Side-chain swaps in an antibody Fv against a bacterial DUF2007 domain-containing protein

Target, a bacterial DUF2007 domain-containing protein: MAFSLFRVKYVPVYTAFDVNRAWIVQEKLLCNGIKASIEVESCTQADLCASKASYSVCVPGNKANKAKELLDK

Starting Fv: VH: EVQLLESGGGLVQPGGSLRLSCAASGFTFSKSSMSWVRQAPGKGLEWVSTIGAYGSGPYDAESVKGRFTISRDNSKNTLYLQMNSLRAEDTAVYYCAKHKIVDLDYGLAMYFDPWGQGTLVTVSS VL: QSALTQPRSVSGSPGQSVTISCTGTRSDIIGNSYVSWYQQHPGKAPKVIIYDDSYRPSGVPDRFSGSKSGNTASLTISGLQAEDEADYYCSANEFPRFLFGGGTKVTVL

Predicted starting complex, target first:
Amino acid sequence: MAFSLFRVKYVPVYTAFDVNRAWIVQEKLLCNGIKASIEVESCTQADLCASKASYSVCVPGNKANKAKELLDK
Amino acid sequence: EVQLLESGGGLVQPGGSLRLSCAASGFTFSKSSMSWVRQAPGKGLEWVSTIGAYGSGPYDAESVKGRFTISRDNSKNTLYLQMNSLRAEDTAVYYCAKHKIVDLDYGLAMYFDPWGQGTLVTVSS
Amino acid sequence: QSALTQPRSVSGSPGQSVTISCTGTRSDIIGNSYVSWYQQHPGKAPKVIIYDDSYRPSGVPDRFSGSKSGNTASLTISGLQAEDEADYYCSANEFPRFLFGGGTKVTVL
């Protein structure tokens, strides 16, 4: 079965501890026609991060280079 | 020139329904996130609802969740707010606002620019 | 009611400076957000005058300045002019919500 031939994995192109910055980055990518989601990674163990979560803006892997170019200005 | 024009306000009884429209021009509407913000007479601004470009959102304020539905028709460059089960406290001027994103040296900023001139909704017996 | 607290009113004479504070009701609201300020003349739509704590959009006079320290943001209007008489609202983002202060009326004496 060739199920994986048509799937595009989402990959992170921006990560922050501030969800409001991640939100604005997602908006910029969406406004430029790049689908984008925010993935949350909770601090679960000995990250020594005082329980801060991280927020990654993820895009389809085939759009990752274009997304990074838009974010680098 | 970017322009936003709200319409559809009026007098409605409690429990009634009303649909607001916001006609947009001067920018690529389908690529912009949009919000409704309201202002009760003599009071401050209150965010109501946001709909994003390309499937982001919608997000609603708790005070209107389940009663109001934001939507958009990109072929008509129009933003909508369907308001159901209206209450006296929903009486306000309703503004549509465009999200503006600007590049800064260290990141991105987002704010409302421009705003429409608003449309008045009065919920009264 | 509002998650952002502003004074109800401030006043000054022409040429003076006034400062409007905006403080979060929780200690992390302003410090973890990016503050915008909106000016609203009577009967008109709001207009952005400061974004991202301290930046001015093109066309906003440089007598308007913004700053942030801890959980308090400030808008300062120096060289106060009659046309600055308006209501001023701070705004902060708390994903997915947008928060507004209760507004401050600036009166030019």

The site centres on a helical stretch of the target from Val19 to Cys31, where hydrophobic Trp23, Ile24 and Val25 lie among charged Arg21, Glu27 and Lys28. Loop residues Asp18 and Gly33 to Lys35 flank it, and Leu71 and Lys73 are nearby. Binder residues are marked HC (heavy chain) or LC (light chain), and unmarked residues are the target's. Numbering runs sequentially along each chain. All structures and binding outcomes here are computed by a prediction model, and none is measured in an experiment.

HC S32W + HC D103L is expected to hurt binding relative to the starting Fv, which remains the working design. HC Ser32 in CDR-H1 only grazes Cys31, while HC Asp103 in CDR-H3 forms a salt bridge with Lys28. The variant has no reliable pose. Leucine cannot pair with a charge and tryptophan needs far more room than serine, so either swap could be responsible.

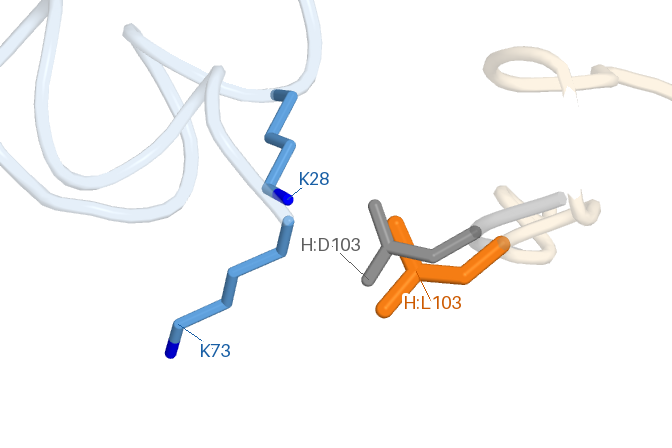
HC D103L beside target Lys28 and Lys73, with the old side chain gray, the new one orange and target residues blue. Dashes in these pictures mark polar contacts in a single prediction; the text goes by what most predictions agree on, which may be fewer bonds.

HC I101T + LC F98Y is also expected to hurt, and is dropped. HC Ile101 in CDR-H3 lies against Glu27 and Lys28, and LC Phe98 in CDR-L3 against Trp23. Both swaps put a hydroxyl into a nonpolar side chain, which may be costly to bury, but the new complex is too uncertain to show this.

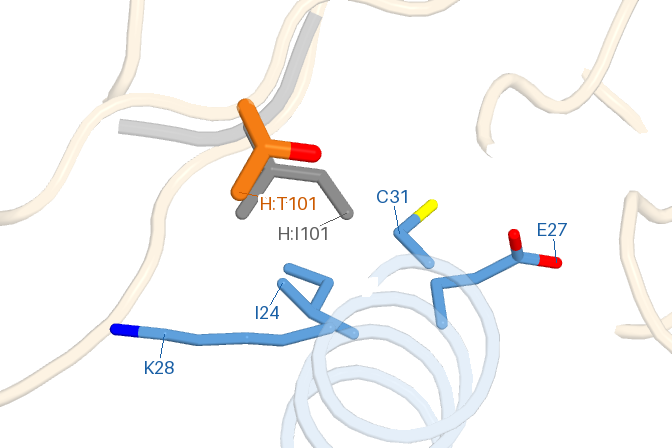
HC I101T, laid onto the earlier design's pose, with target Ile24, Glu27, Lys28 and Cys31.

With LC F95D, predicted binding weakens and the working design stands. LC Phe95 in CDR-L3 covers Val19 and Trp23 and makes a backbone hydrogen bond to Asn20. The aspartate design cannot be placed with confidence. A short, charged side chain is probably a poor substitute for a ring on this hydrophobic patch.

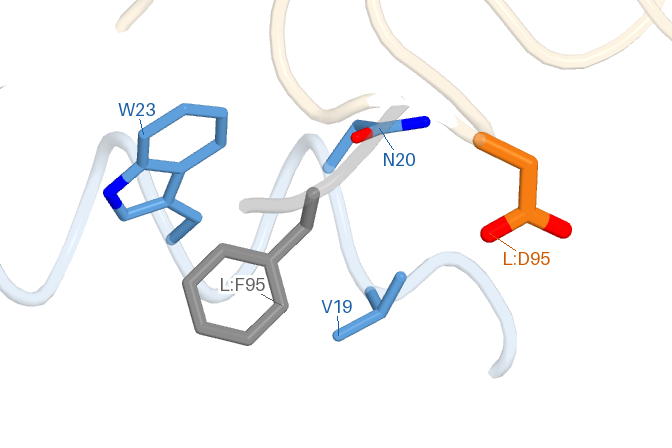
LC F95D, overlaid on the earlier pose, with target Val19, Asn20 and Trp23.

HC Y106F + LC N32G is expected to make little difference and is not kept. HC Tyr106 in CDR-H3 just brushes Arg21, and phenylalanine there finds no lasting contact. In CDR-L1, LC Gly32 makes the same backbone hydrogen bond to Asn20 as the asparagine does, which suggests that this side chain is dispensable. Elsewhere, HC Tyr54 picks up contact with Ile34.

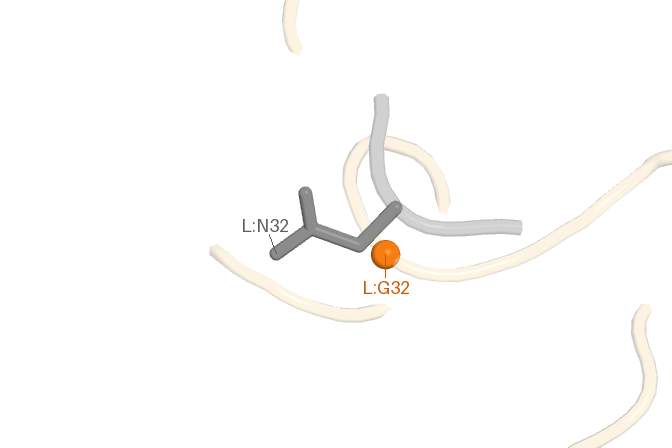
LC N32G, with no target residue near enough to be drawn.

HC K31I is expected to help, and gives the new working design. This CDR-H1 position rests on the target's Cys31 with either side chain. HC Ile101 now reaches Cys31 too, while three hydrogen bonds disappear: HC Leu108 to Arg21, LC Asn32 to Asn20 and LC Tyr34 to Asp18. More hydrophobic surroundings may suit the cysteine, although this mix of gains and losses does not clearly explain the improvement.

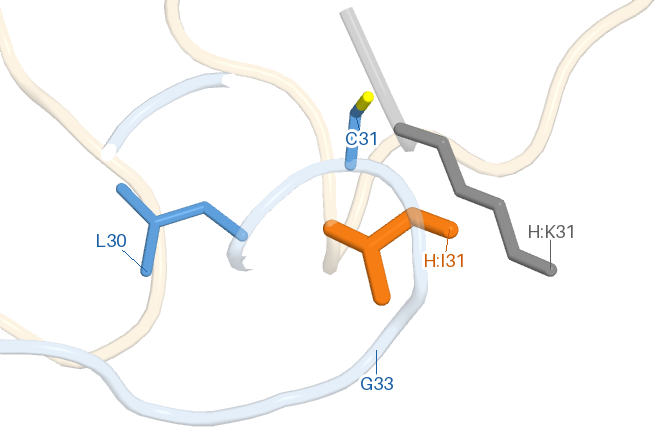
HC K31I next to target Leu30, Cys31 and Gly33.

LC P96K is expected to hurt badly and is set aside. LC Pro96 in CDR-L3 makes only glancing contact with Trp23, yet the lysine design has no dependable pose. So slight a contact hardly explains the loss. Proline restricts the backbone, and in this design it may help position the nearby rings of LC Phe95 and LC Phe98.

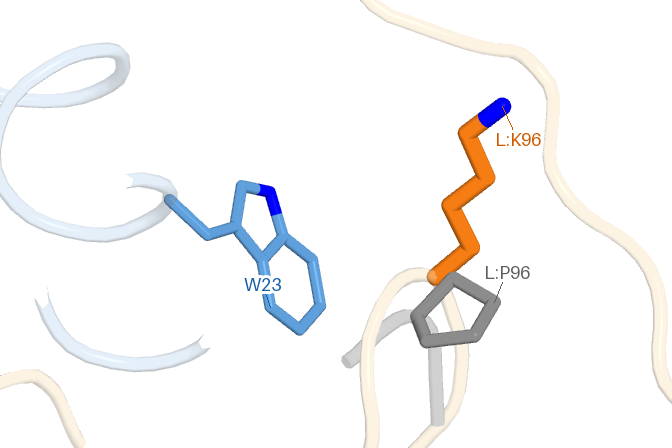
LC P96K beside target Trp23.

For HC Y54G the predicted loss is large, so the tyrosine stays. From CDR-H2, HC Tyr54 spreads over Leu30, Gly33, Ile34 and Lys35 and hydrogen-bonds to the backbone of Gly33. No trustworthy pose emerges with glycine. The likely cost is the broad ring, which can lie close to a target loop where Gly33 leaves the backbone accessible.

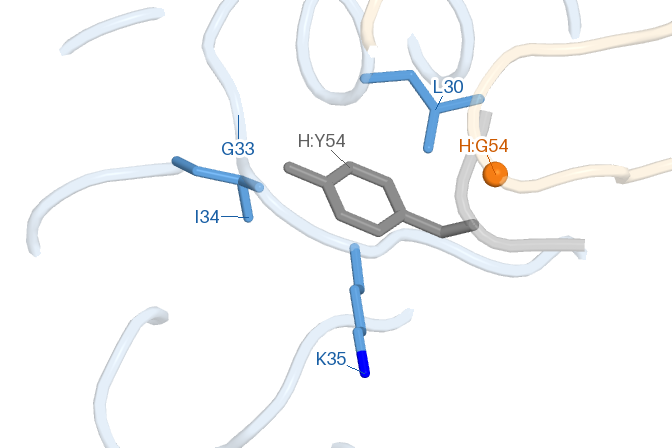
HC Y54G with target Leu30, Gly33, Ile34 and Lys35.

HC S33L is likewise expected to hurt a great deal and is discarded. HC Ser33 in CDR-H1 hydrogen-bonds to Glu27. The leucine design cannot be positioned reliably, plausibly because it takes a partner away from the carboxylate and crowds it with nonpolar bulk.

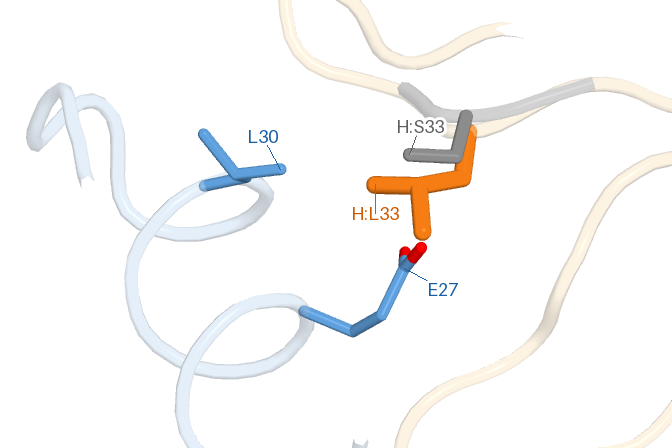
HC S33L, laid onto the earlier pose, with target Glu27 and Leu30.

HC I31K + LC N93I is expected to help, and both swaps are carried forward. The restored HC Lys31 touches Cys31 and Gly33. In CDR-L3, LC Asn93 contacts only Trp23, whereas isoleucine reaches Asn20, Trp23 and Ile24, and LC Tyr34 gains contact with Ile24 as well. Because the HC swap is a reversion, this design differs from the start by LC N93I alone, so that swap accounts for the gain over the start. The branched, nonpolar side chain seems to fit this face of the helix well.

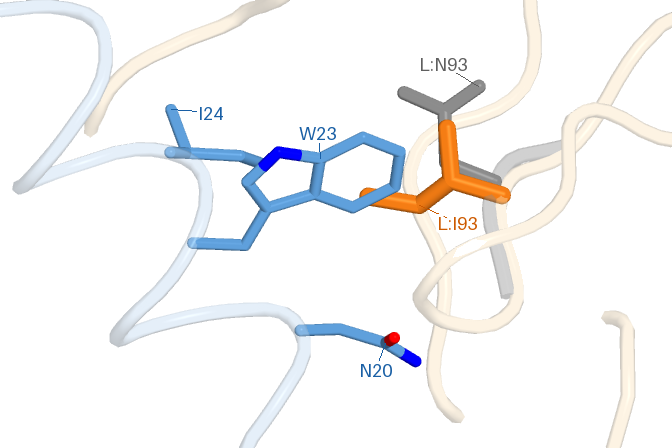
LC N93I against target Asn20, Trp23 and Ile24.

A steep fall in predicted binding follows LC P96G, which is not adopted. Glycine skims Trp23 just as proline does, but contacts shift elsewhere. HC Ala53 meets Cys31, and HC Ser56 and HC Tyr59 gain hydrogen bonds to Glu27 and Trp23 respectively. Meanwhile HC Tyr54 loses Lys35, HC Ile101 loses Cys31 and LC Tyr34 loses Ile24. These exchanges do not explain the size of the fall, though a more flexible CDR-L3 might.

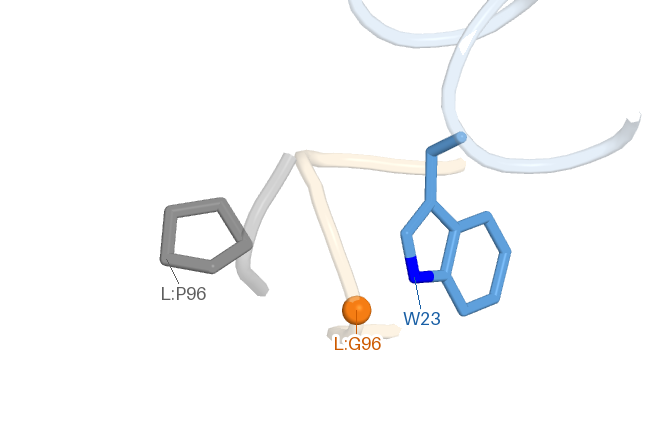
LC P96G beside target Trp23.

HC L108I + LC I93F is expected to hurt severely, leaving the working design unchanged. The Fv takes a different pose. HC Leu108 in CDR-H3 sits on Ile24, Val25 and Lys28, but isoleucine there lies on Asn20, Arg21 and Ile24, with backbone hydrogen bonds to Asp18 and Asn20. LC Phe93 keeps Trp23 and trades Asn20 and Ile24 for Val19. Both positions stay hydrophobic, so shape is the likelier problem, at one or both.

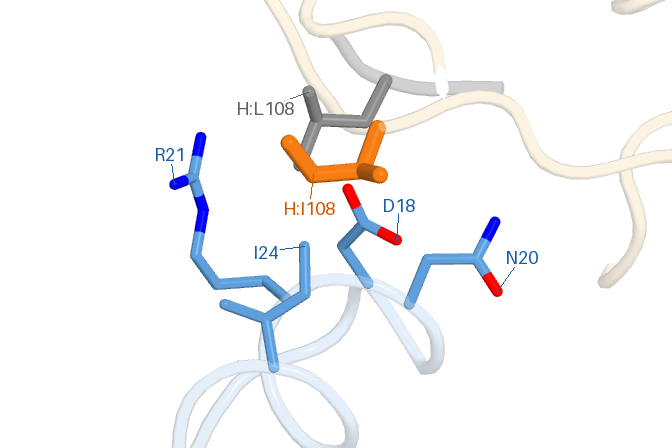
HC L108I, with the old binder laid onto the new pose, near target Asp18, Asn20, Arg21 and Ile24.

HC L108I + LC F95G also brings a large predicted loss and is dropped. No credible pose is found. The swaps reshape the side chain on Ile24, Val25 and Lys28 and remove the ring on Val19 and Trp23. The outcome agrees with LC F95D in suggesting that the ring matters, but the share due to HC L108I cannot be separated.

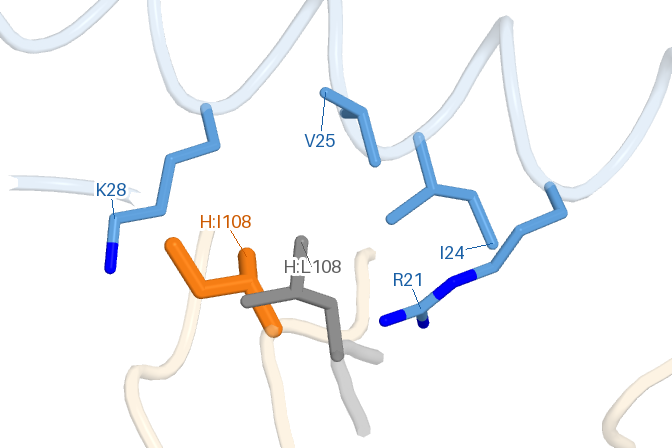
HC L108I, overlaid on the earlier pose, with target Arg21, Ile24, Val25 and Lys28.

HC I101Q + LC F98G is expected to hurt greatly and is not retained. In the working design, HC Ile101 contacts Glu27, Lys28 and Cys31, and LC Phe98 leans on Trp23. The variant's placement is unresolved. A polar amide at the first position, a gap at the second, or both could undermine the packing.

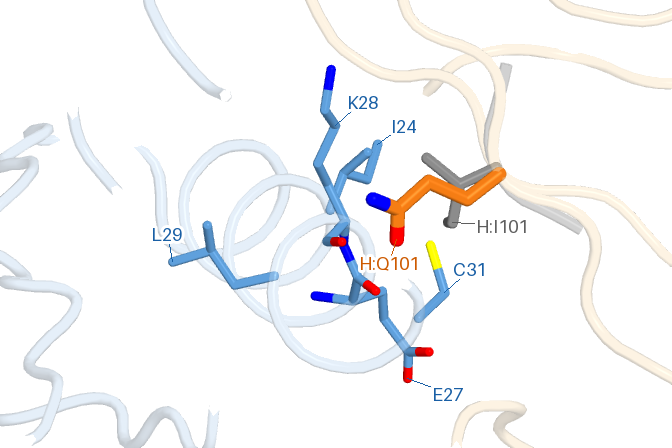
HC I101Q, laid onto the earlier pose, with target Ile24, Glu27, Lys28, Leu29 and Cys31.

HC K31H + HC D103E leaves predicted binding about level, and the working design stays. HC His31 keeps the contacts with Cys31 and Gly33 and adds a hydrogen bond between its backbone and that of Cys31. HC Glu103 preserves the salt bridge to Lys28 and also lies against that lysine. Keeping the negative charge may be why this swap is tolerated, and the added contacts bring no evident net benefit.

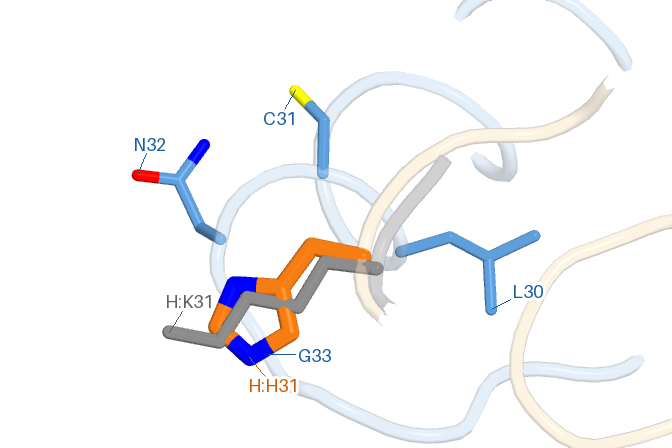
HC K31H near target Leu30, Cys31, Asn32 and Gly33.

LC Y34F + LC I93L is expected to hurt sharply and is set aside. LC Tyr34 in CDR-L1 touches Ile24, whereas phenylalanine lies on Asp18, Asn20 and Arg21. LC Leu93 keeps the isoleucine's partners and adds a backbone hydrogen bond to Asn20. HC Ala53 gains Cys31 and LC Asp52 forms a salt bridge with Arg21, while HC Tyr54 loses Lys35 and HC Ile101 loses Cys31. The contacts give no clear reason for so large a loss. A missing hydroxyl among polar residues and altered branching at LC position 93 are both candidates.

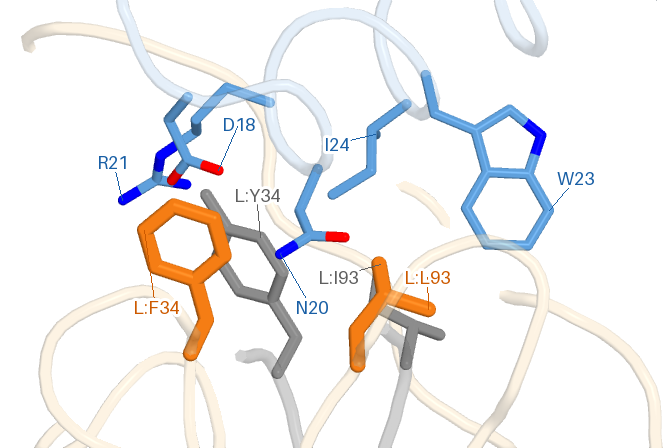
LC I93L and LC Y34F with target Asp18, Asn20, Arg21, Trp23 and Ile24.

Predicted binding suffers heavily with LC F98S, so the phenylalanine is retained. Small, polar serine cannot reproduce the ring's packing against Trp23, and the design has no convincing pose. This single swap isolates the position. Together with the paired tyrosine and glycine swaps, it suggests a preference for a nonpolar aromatic ring here.

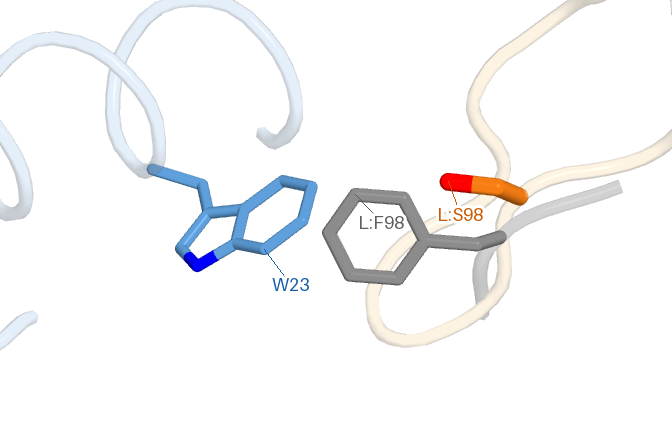
LC F98S beside target Trp23.

HC L108F + LC P96K is expected to help, and becomes the working design. HC Phe108 keeps Val25 and Lys28, gives up Ile24, reaches Leu71 and makes a backbone hydrogen bond to Arg21. LC Lys96 rests against Trp23, which proline only grazes. In CDR-H2, HC Ala53 gains Cys31, HC Tyr54 gains Ile34 and HC Ser56 hydrogen-bonds to Glu27. HC Lys31 and HC Ile101 both leave Cys31, and LC Tyr34 leaves Ile24.

The larger ring may span the hydrophobic surface from Val25 to Leu71, and lysine's long chain can lie along a tryptophan. However, LC P96K alone is expected to hurt badly in the earlier design with HC Ile31, HC Leu108 and LC Asn93. Its effect may depend on context, and neither swap can be credited separately.

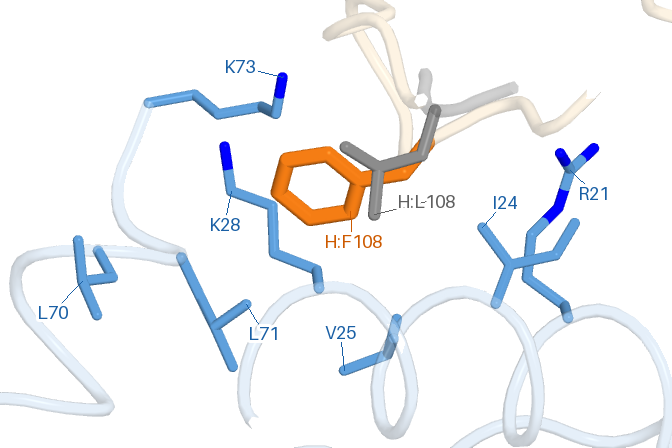
HC L108F among target Arg21, Ile24, Val25, Lys28, Leu70, Leu71 and Lys73.

LC S33L is expected neither to help nor to hurt appreciably, and is not kept. Serine and leucine alike make only marginal contact with Asn20 from CDR-L1, which probably explains the tolerance. LC Ile93 loses its packing and backbone hydrogen bond with Asn20 at no evident cost.

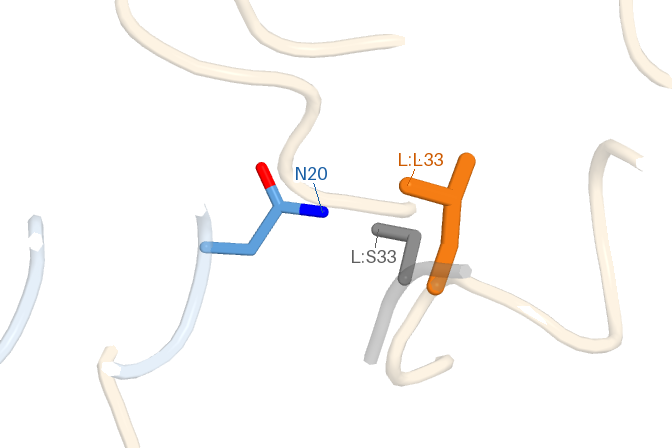
LC S33L near target Asn20.

The best design overall carries HC L108F + LC N93I + LC P96K. It is predicted to bind far better than the starting Fv, with moderate confidence in the modelled interface.

Final Fv: VH: EVQLLESGGGLVQPGGSLRLSCAASGFTFSKSSMSWVRQAPGKGLEWVSTIGAYGSGPYDAESVKGRFTISRDNSKNTLYLQMNSLRAEDTAVYYCAKHKIVDLDYGFAMYFDPWGQGTLVTVSS VL: QSALTQPRSVSGSPGQSVTISCTGTRSDIIGNSYVSWYQQHPGKAPKVIIYDDSYRPSGVPDRFSGSKSGNTASLTISGLQAEDEADYYCSAIEFKRFLFGGGTKVTVL

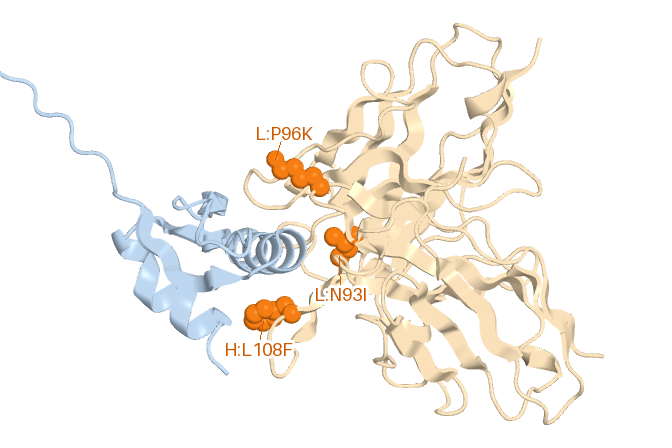
The whole final complex, with the target pale blue, the binder pale orange and the side chains that differ from the start as orange spheres.

The predictions favor a binder that surrounds Trp23 with nonpolar surface. That means phenylalanine rings at LC positions 95 and 98 and a branched isoleucine at LC 93, supported by HC Tyr59 and HC Met110. They also favor HC Phe108, which reaches Val25, Lys28 and Leu71, in combination with LC Lys96 on Trp23. At the other end of the site, the broad ring of HC Tyr54 covers Leu30 and the adjoining loop.

Around this packing, the favored design gives the target's charges suitable partners. Small hydroxyl side chains at HC 33 and HC 56 meet Glu27, acidic HC Asp103 meets Lys28 and Lys73, LC Asp52 pairs with Arg21, and LC Tyr34 hydrogen-bonds to Asp18. Nonpolar HC Ile101 lies along Glu27 and Lys28. Of these positions, only HC 33 is tested by a single swap.

The predictions argue against removing the rings at HC 54, LC 95 or LC 98, placing leucine at HC 33, using glycine at LC 96, or assuming that lysine there works on its own. Even conservative swaps involving HC 108, LC 34 and LC 93 call for caution, while HC 31, HC 106, LC 32 and LC 33 appear to leave more room for variation.